Redesigning a nanobody against an OmpA-like domain, one mutant at a time

The target is an OmpA-like domain-containing protein from Pseudomonadota, and the sequence below may be just one domain of it. The binder is a nanobody. Residues are numbered sequentially along each chain, not by an antibody scheme.

Target sequence: MIAVGHTDSVGSDAYNEKLSVKRSEAVKAYLADKGIDASKIYTEGKGEKQPVADNKSADGRAQNRRVEIEVVGTRAK

Starting nanobody sequence: QVQLQESGGGTVQPGGSLKLSCSAAPEIAQEALNMGWFRQAPGQEREFVAGILWIIGAPYYADSVKGRFTISRDNAMNAVYLQMNSVKAEDTAVYYCAAALNGIQARRPEDYDYWGQGTQVTVSS

Here is the predicted structure of the unmutated complex.
Amino acid sequence: MIAVGHTDSVGSDAYNEKLSVKRSEAVKAYLADKGIDASKIYTEGKGEKQPVADNKSADGRAQNRRVEIEVVGTRAK
Amino acid sequence: QVQLQESGGGTVQPGGSLKLSCSAAPEIAQEALNMGWFRQAPGQEREFVAGILWIIGAPYYADSVKGRFTISRDNAMNAVYLQMNSVKAEDTAVYYCAAALNGIQARRPEDYDYWGQGTQVTVSS
Repeated sequence: MIAVGHTDSVGSDAYNEKLSVKRSEAVKAYLADKGIDASKIYTEGKGEKQPVADNKSADGRAQNRRVEIEVVGTRAK
Repeated sequence: QVQLQESGGGTVQPGGSLKLSCSAAPEIAQEALNMGWFRQAPGQEREFVAGILWIIGAPYYADSVKGRFTISRDNAMNAVYLQMNSVKAEDTAVYYCAAALNGIQARRPEDYDYWGQGTQVTVSS
């Protein structure tokens, strides 16, 4: 699985790239604590570059501040 | 500027309930990896109560409050809450909201970078 971190548009690209990686790594550690094999969890940060909502509103920025989990080729029950 | 602001403290009877709120400034809500509640009774060190992995809202607790307290968040409102149920006399303390910019499931006071002013909770008959 891949934990992909994202930010809103506030701050520099470099700052947000680092923050997005930190977010994905925190989520990886949480999942490992829940029993998922850490060697199977990959992390990635996309900074502010992949918004899912409008950065002009507080609600939109809150939606952009996220970590997405990608479970490639797996259907789990 | 006020970065973290607690509210909801007061007096509650043993076995009762109380809900604390903490409002985070937008820059804190963006930067924080963990938000949490600590408490300090007179003559004691600050003690971890509950934390939340902010970005996904995943809670974690001190053993002394597990099953009785619930931490939650409102991501759009930049708020974190502590629902205190089945309170005991030993829950009497000043409760502090805190934010950690770094760390993973941070539980030590030194892991937290920003602190609120505190709100008093008194459990009294």

Both the structures and the verdicts on binding described here were computed from predicted models; nothing was measured in a laboratory.

The first mutant carried one edit, A29L, in CDR1 of the nanobody. Predicted binding was unchanged, and the starting design remained the best design so far. A29 had made no consistent contact with the target, and L29 only grazed the target's R23. The larger apolar side chain probably gained too little contact there to matter.

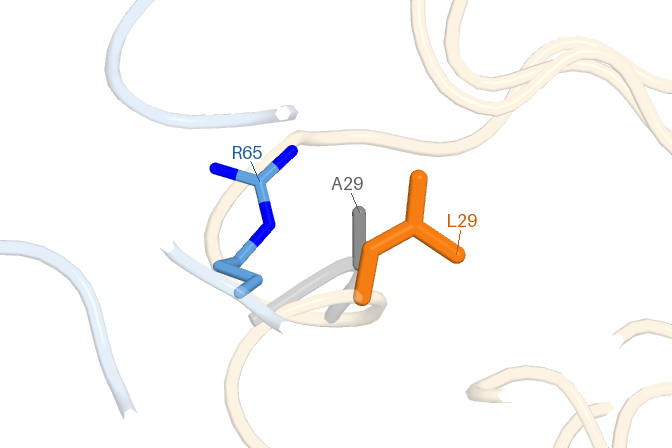
The A29L edit, with the old side chain in gray, the new one in orange and the target's R65 in blue. Throughout, dashed lines are the polar contacts of just the one model drawn; the discussion ignores those that don't recur across predictions.

The next mutant combined two edits, Q30L in CDR1 and I55F in CDR2. Together they were predicted to weaken binding, so the starting design was kept. The side chain of Q30 had hydrogen-bonded to the backbone of the target's V10 and rested against L19, while its own backbone bonded to R23. I55 had touched R23, R65, R66 and V67. Neither new side chain was placed reliably in the model. Leucine cannot make the hydrogen bond that glutamine's side chain made, which may have contributed, but the pair leaves the two edits unseparated.

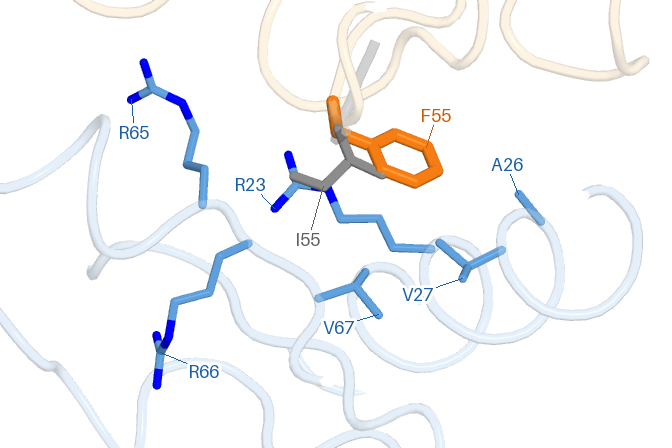
The I55F edit beside the target's R23, A26, V27, R65, R66 and V67.

A58W, a single edit in CDR2, came next. It was predicted to strengthen binding, and the mutant became the best design so far. A58 had touched only the target's Y30, whereas W58 reached V27, Y30 and L31 on the same helical stretch. Nearby, the backbone of P59 gained a hydrogen bond to Y30, and Q105 gained one to D33, while I56 lost its contact with Y30. The likely reason is that a broad aromatic side chain covers more of this largely apolar patch than alanine's methyl group can.

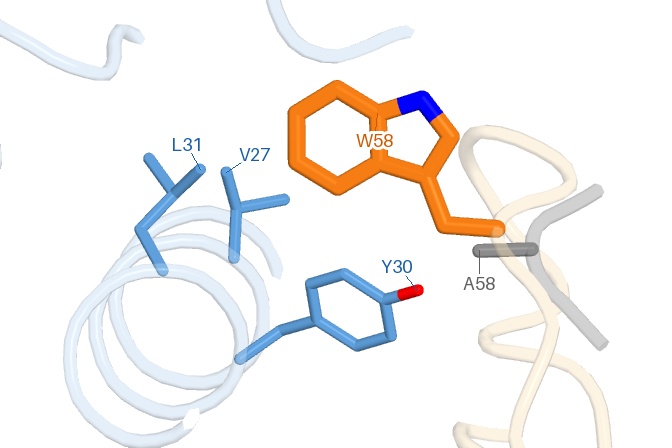
The A58W edit with the target's V27, Y30 and L31.

On that background, L33Y was made in CDR1. It was predicted to be very harmful, and the best design so far stayed as it was. L33 had sat against the target's K22 and A26, on a helix. The model gave no dependable position for Y33, so its contacts can't be compared. Tyrosine is much larger than leucine and carries a polar hydroxyl, so it may simply have been too big for the space.

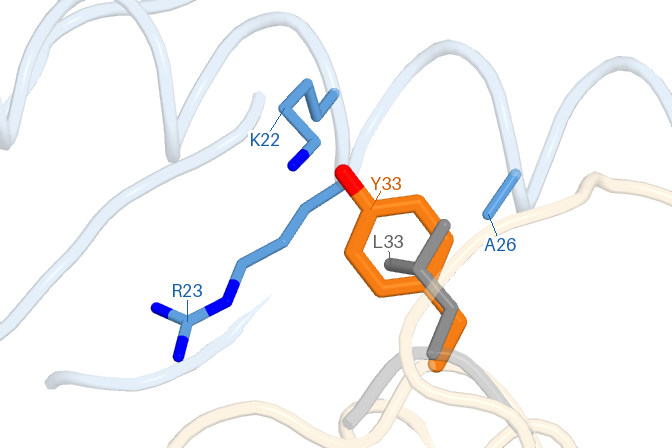
The L33Y edit with the target's K22, R23 and A26.

Another mutant paired W58L in CDR2 with N102D in CDR3. Its predicted binding was greatly reduced, and it was set aside. W58 had covered V27, Y30 and L31, and N102 had hydrogen-bonded to the target's K22; neither replacement was positioned with confidence. Leucine offers less surface than tryptophan and no aromatic ring, which may account for part of the drop. Aspartate's negative charge might have been expected to suit the positive K22, so the contacts don't explain what N102D did, and the two effects can't be told apart.

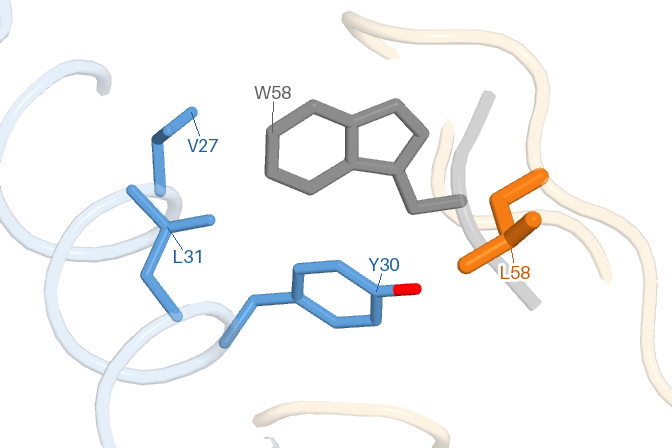
The W58L edit with the target's V27, Y30 and L31.

Position 33 in CDR1 was then edited again, this time as L33I. The mutant was predicted to bind more strongly and became the best design so far. I33 still touched the target's K22 but no longer A26. Away from the edit, the backbone of N75, a framework residue, gained a hydrogen bond to the target's R65. Leucine and isoleucine match in size and polarity, so the difference probably lies in where the side chain branches; the contacts alone don't fully explain the gain.

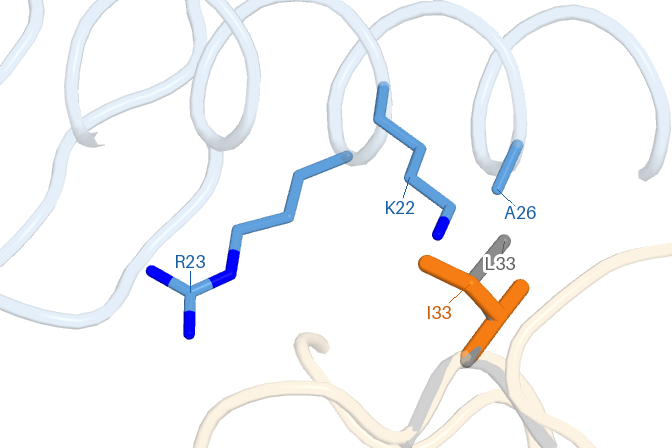
The L33I edit with the target's K22, R23 and A26.

The edit P59Y, in CDR2, followed. It was predicted to weaken binding severely, and the best design so far was retained. The backbone of P59 had hydrogen-bonded to the target's Y30, but Y59 had no reliable position in the model. Proline's ring restricts the backbone, so losing it may have disturbed the loop that holds this bond in place.

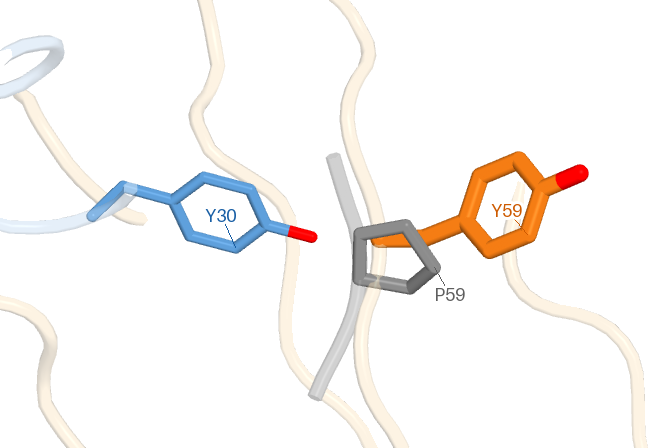
The P59Y edit beside the target's Y30.

In CDR3, I104M was tried. Predicted binding was about the same, and the edit was not carried forward. I104 had touched the target's A29, and M104 did too. Both side chains are apolar and of similar size, so a small, apolar neighbor like alanine probably accommodates either.

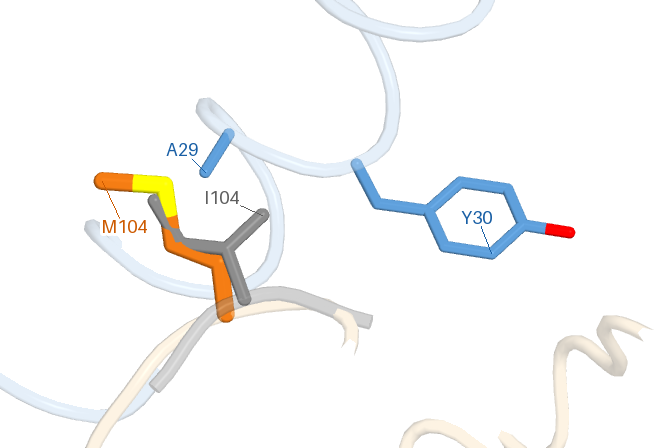
The I104M edit with the target's A29 and Y30.

Two CDR1 edits were made together in the next mutant, E31N and N34D. The pair was predicted to be helpful, and both edits were carried forward in the new best design so far. E31 had hydrogen-bonded to the target's Y15; N31 kept that bond and also lay against the Y15 side chain. N34 had no consistent contact with the target, and neither did D34. Elsewhere, Q30 came to touch R65 and I33 came to touch R23, but N75 lost its contact with A62 and its backbone bond to R65, and I104 lost A29. The closer fit of N31 to Y15 may have helped, though nothing here isolates it from N34D.

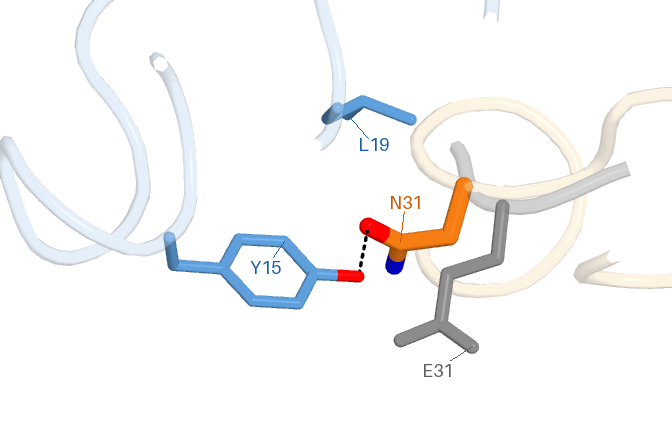
The E31N edit with the target's Y15 and L19.

Q105Y, in CDR3, was the following edit. The mutant was predicted to bind less well, so the best design so far was unchanged. The side chain of Q105 had hydrogen-bonded to the backbone of the target's A29 and touched Y30 and D33. Y105 touched all three residues and hydrogen-bonded to D33, but the bond to A29's backbone was gone. I56, Y60 and I104 picked up contacts with V27, Y30 and E25, while I33 lost R23, I55 lost V67 and N75 lost its side-chain bond to A62's backbone. The bulkier aromatic side chain may have shifted the loops, costing contacts elsewhere.

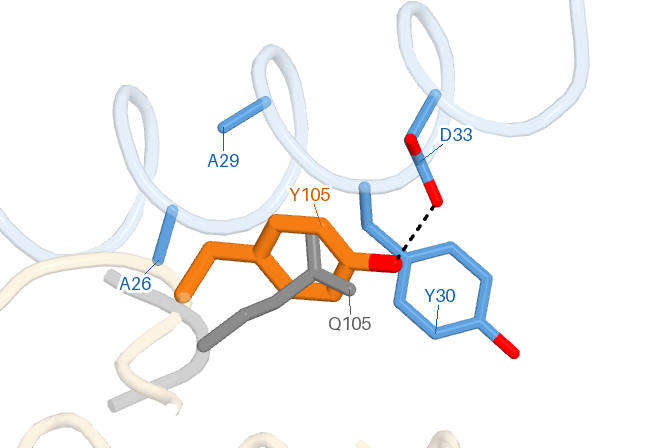
The Q105Y edit with the target's A26, A29, Y30 and D33.

Another replacement at position 59 in CDR2 was P59L. It was predicted to be very harmful and was dropped. In the best design so far, P59's backbone still bonded to the target's Y30; in the mutant, L59 could not be placed with confidence. Leucine, like the tyrosine tried earlier, lacks proline's restricting ring, which again may be what the loop needs.

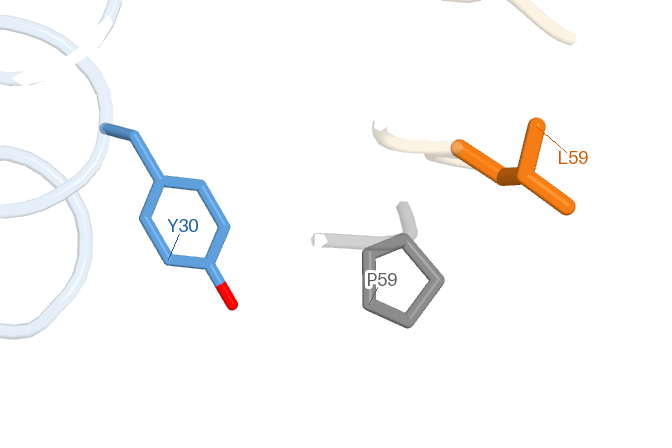
The P59L edit beside the target's Y30.

The next mutant changed two CDR2 residues, L53N and I55P. Predicted binding fell sharply, and neither edit was kept. L53 had touched A26, V27 and Y30 on the target, and I55 had touched R23, R65, R66 and V67. Both replacements lacked a trustworthy position. Polar asparagine is probably a poor match for the apolar surface that L53 covered, but the contribution of each edit remains unknown.

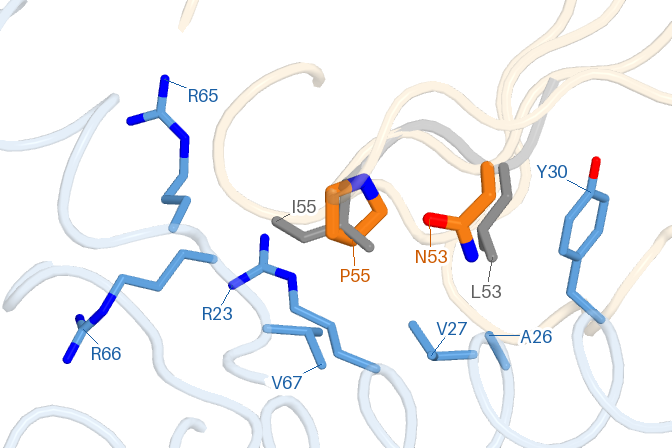
The L53N and I55P edits among the target's R23, A26, V27, Y30, R65, R66 and V67.

The same two CDR2 positions were edited as L53V and I55T. This pair, too, was predicted to weaken binding greatly, and the best design so far stood. V53 kept only Y30 of leucine's three neighbors, and T55 kept only R23 of isoleucine's four. Some contacts appeared elsewhere: I56 with V27, N75 with A62, and a hydrogen bond from N78 to R65. They evidently did not compensate in the prediction. Both new side chains are smaller than the old ones, which probably explains their shorter reach, though the loss can't be divided between them.

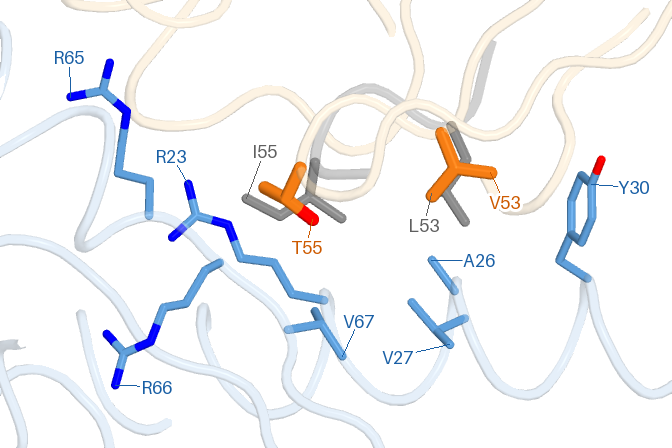
The L53V and I55T edits among the target's R23, A26, V27, Y30, R65, R66 and V67.

Q30N was then made alone in CDR1. It was predicted to be harmless, with no real change in binding, and the best design so far was left as it was. Q30 had bonded through its backbone to the target's R23 and touched R65. N30 kept both contacts and added a hydrogen bond to R65. Asparagine carries the same amide group as glutamine on a shorter chain, so the similar result is unsurprising, even if the extra bond brought no predicted gain.

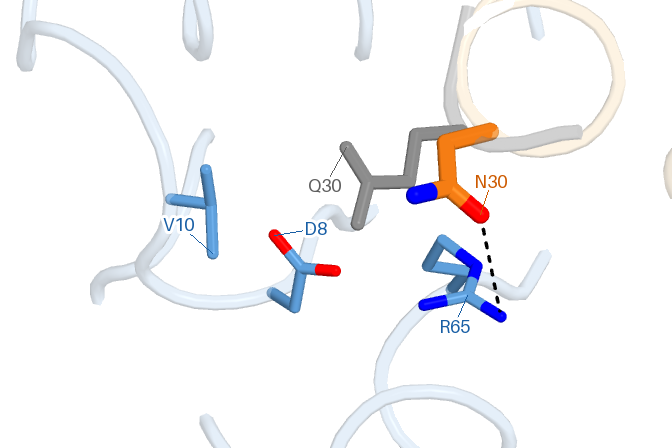
The Q30N edit with the target's D8, V10 and R65.

L53F put a single edit in CDR2. Predicted binding was strongly reduced, and the edit was rejected. L53 had touched A26, V27 and Y30, while F53 was not confidently placed. Phenylalanine is as apolar as leucine, so polarity is not the likely problem; its larger, flat ring may not fit the space.

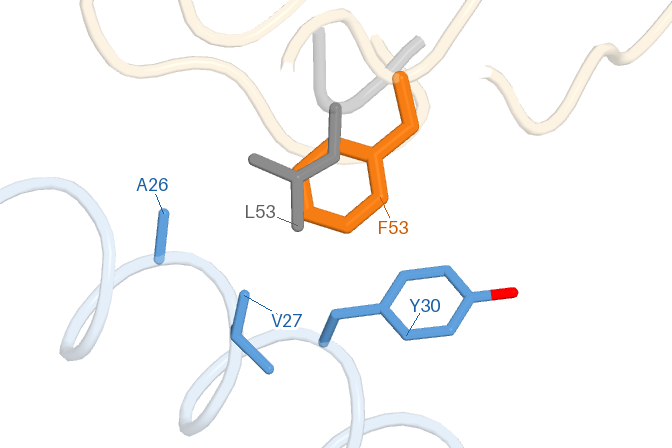
The L53F edit with the target's A26, V27 and Y30.

In CDR2, P59A was the next edit. The mutant was predicted to bind less well, and P59 was retained. Here the backbone hydrogen bond to the target's Y30 survived, so its loss can't be the explanation. Alanine is small, which makes crowding unlikely too. What it lacks is proline's ring, and a more flexible loop is a reasonable inference.

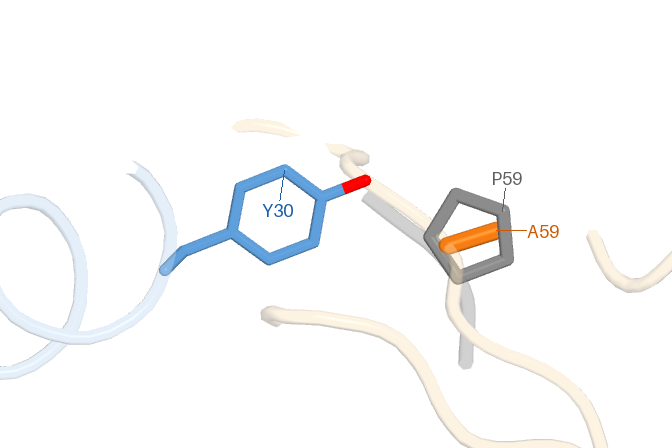
The P59A edit beside the target's Y30.

A further mutant joined I55K in CDR2 to Q105W in CDR3. The combination was predicted to be very harmful, and the best design so far was unaltered. I55 had lain among R23, R65, R66 and V67; Q105 had bonded through its side chain to A29's backbone and touched Y30 and D33. Neither new residue had a dependable position. Lysine would bring a positive charge toward three arginines, so repulsion probably contributed, but Q105W may have done harm as well.

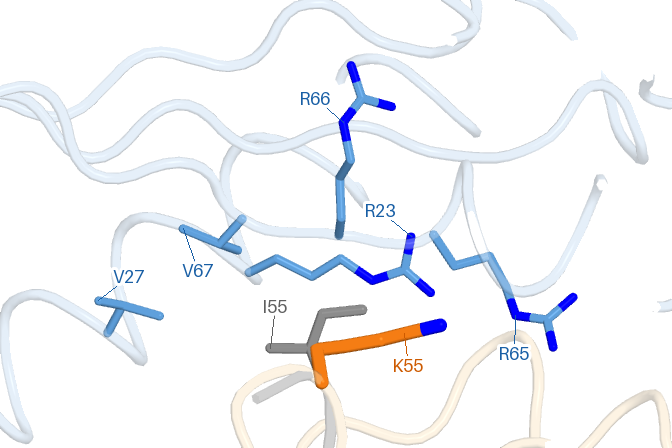
The I55K edit, laid onto the earlier design's pose, with the target's R23, V27, R65, R66 and V67.

I55L tested position 55 in CDR2 by itself. It was predicted to weaken binding greatly and was not carried forward. L55 kept its contacts with R23, R65 and R66 but lost V67. I56 gained V27 and V67, while the backbone of L101 lost its hydrogen bond to K22. The two side chains are equal in size and polarity, so the branching next to the backbone may matter here, but these modest contact changes don't fully explain so large a fall.

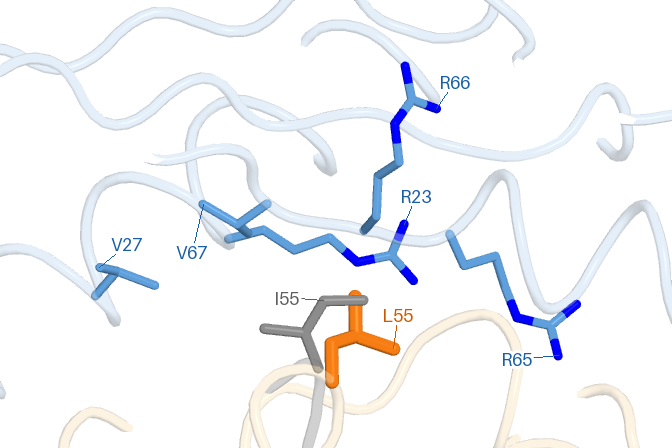
The I55L edit with the target's R23, V27, R65, R66 and V67.

One more mutant combined Q30L in CDR1 with L53Y in CDR2. Its predicted binding was much reduced, and the best design so far was kept. Q30 had bonded through its backbone to R23 and touched R65, and L53 had touched A26, V27 and Y30. Neither replacement was modeled with confidence. Tyrosine is larger than leucine and more polar, so it may have fitted poorly at position 53, but the effect of Q30L can't be separated out.

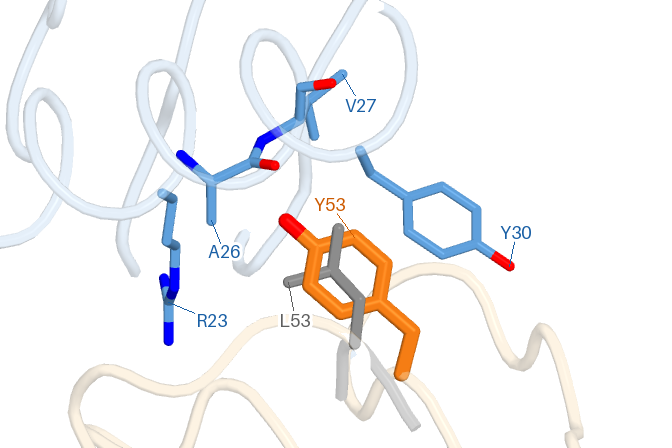
The L53Y edit with the target's R23, A26, V27 and Y30.

The overall best was therefore the mutant carrying E31N, L33I, N34D and A58W. It was predicted to bind far more strongly than the starting design, and its modeled interface was confident.

Final nanobody sequence: QVQLQESGGGTVQPGGSLKLSCSAAPEIAQNAIDMGWFRQAPGQEREFVAGILWIIGWPYYADSVKGRFTISRDNAMNAVYLQMNSVKAEDTAVYYCAAALNGIQARRPEDYDYWGQGTQVTVSS

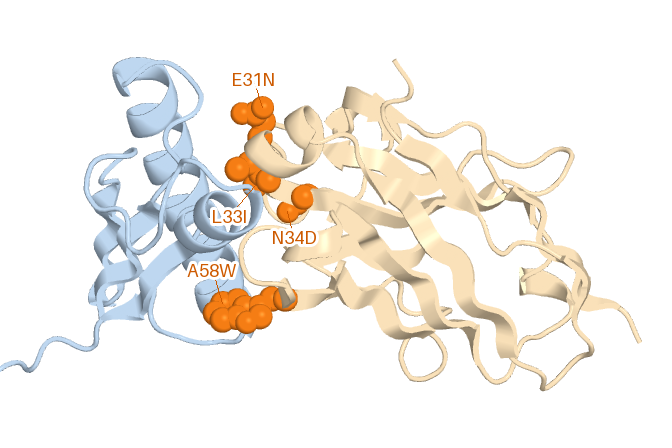
The whole final complex, with the target in pale blue, the nanobody in pale orange and the side chains that differ from the start as orange spheres.

What this target wants, according to the predictions, is a close apolar fit from CDR2, supported by hydrogen bonds from all three CDRs. Position 58 favors a broad aromatic: tryptophan covers V27, Y30 and L31, and in the final model I69 as well. Position 59 favors proline, since tyrosine, leucine and alanine were all predicted to be worse. Position 53 favors leucine, against A26, V27 and Y30. Phenylalanine failed there alone; asparagine, valine and tyrosine failed only in pairs, so their own effects are less certain. Position 55 favors isoleucine beside R23, R65, R66 and V67. Even leucine was predicted to be much worse, and a positive charge is best avoided near those arginines, though lysine was tried only in a pair.

In CDR1, position 33 favors isoleucine over leucine, and tyrosine is best avoided. Position 30 accepts glutamine or asparagine; leucine appeared only in losing pairs. Asparagine at 31 suits Y15, but its benefit is tied to N34D. In CDR3, position 105 favors glutamine, whose side chain bonds to A29's backbone, over tyrosine and perhaps tryptophan. The bonds from L101 and N102 to K22, and from framework N75 to A62, also seem worth preserving, though no edit tested any of them alone. Positions 29 and 104 tolerated the conservative changes tried, so they offer freedom but little predicted gain.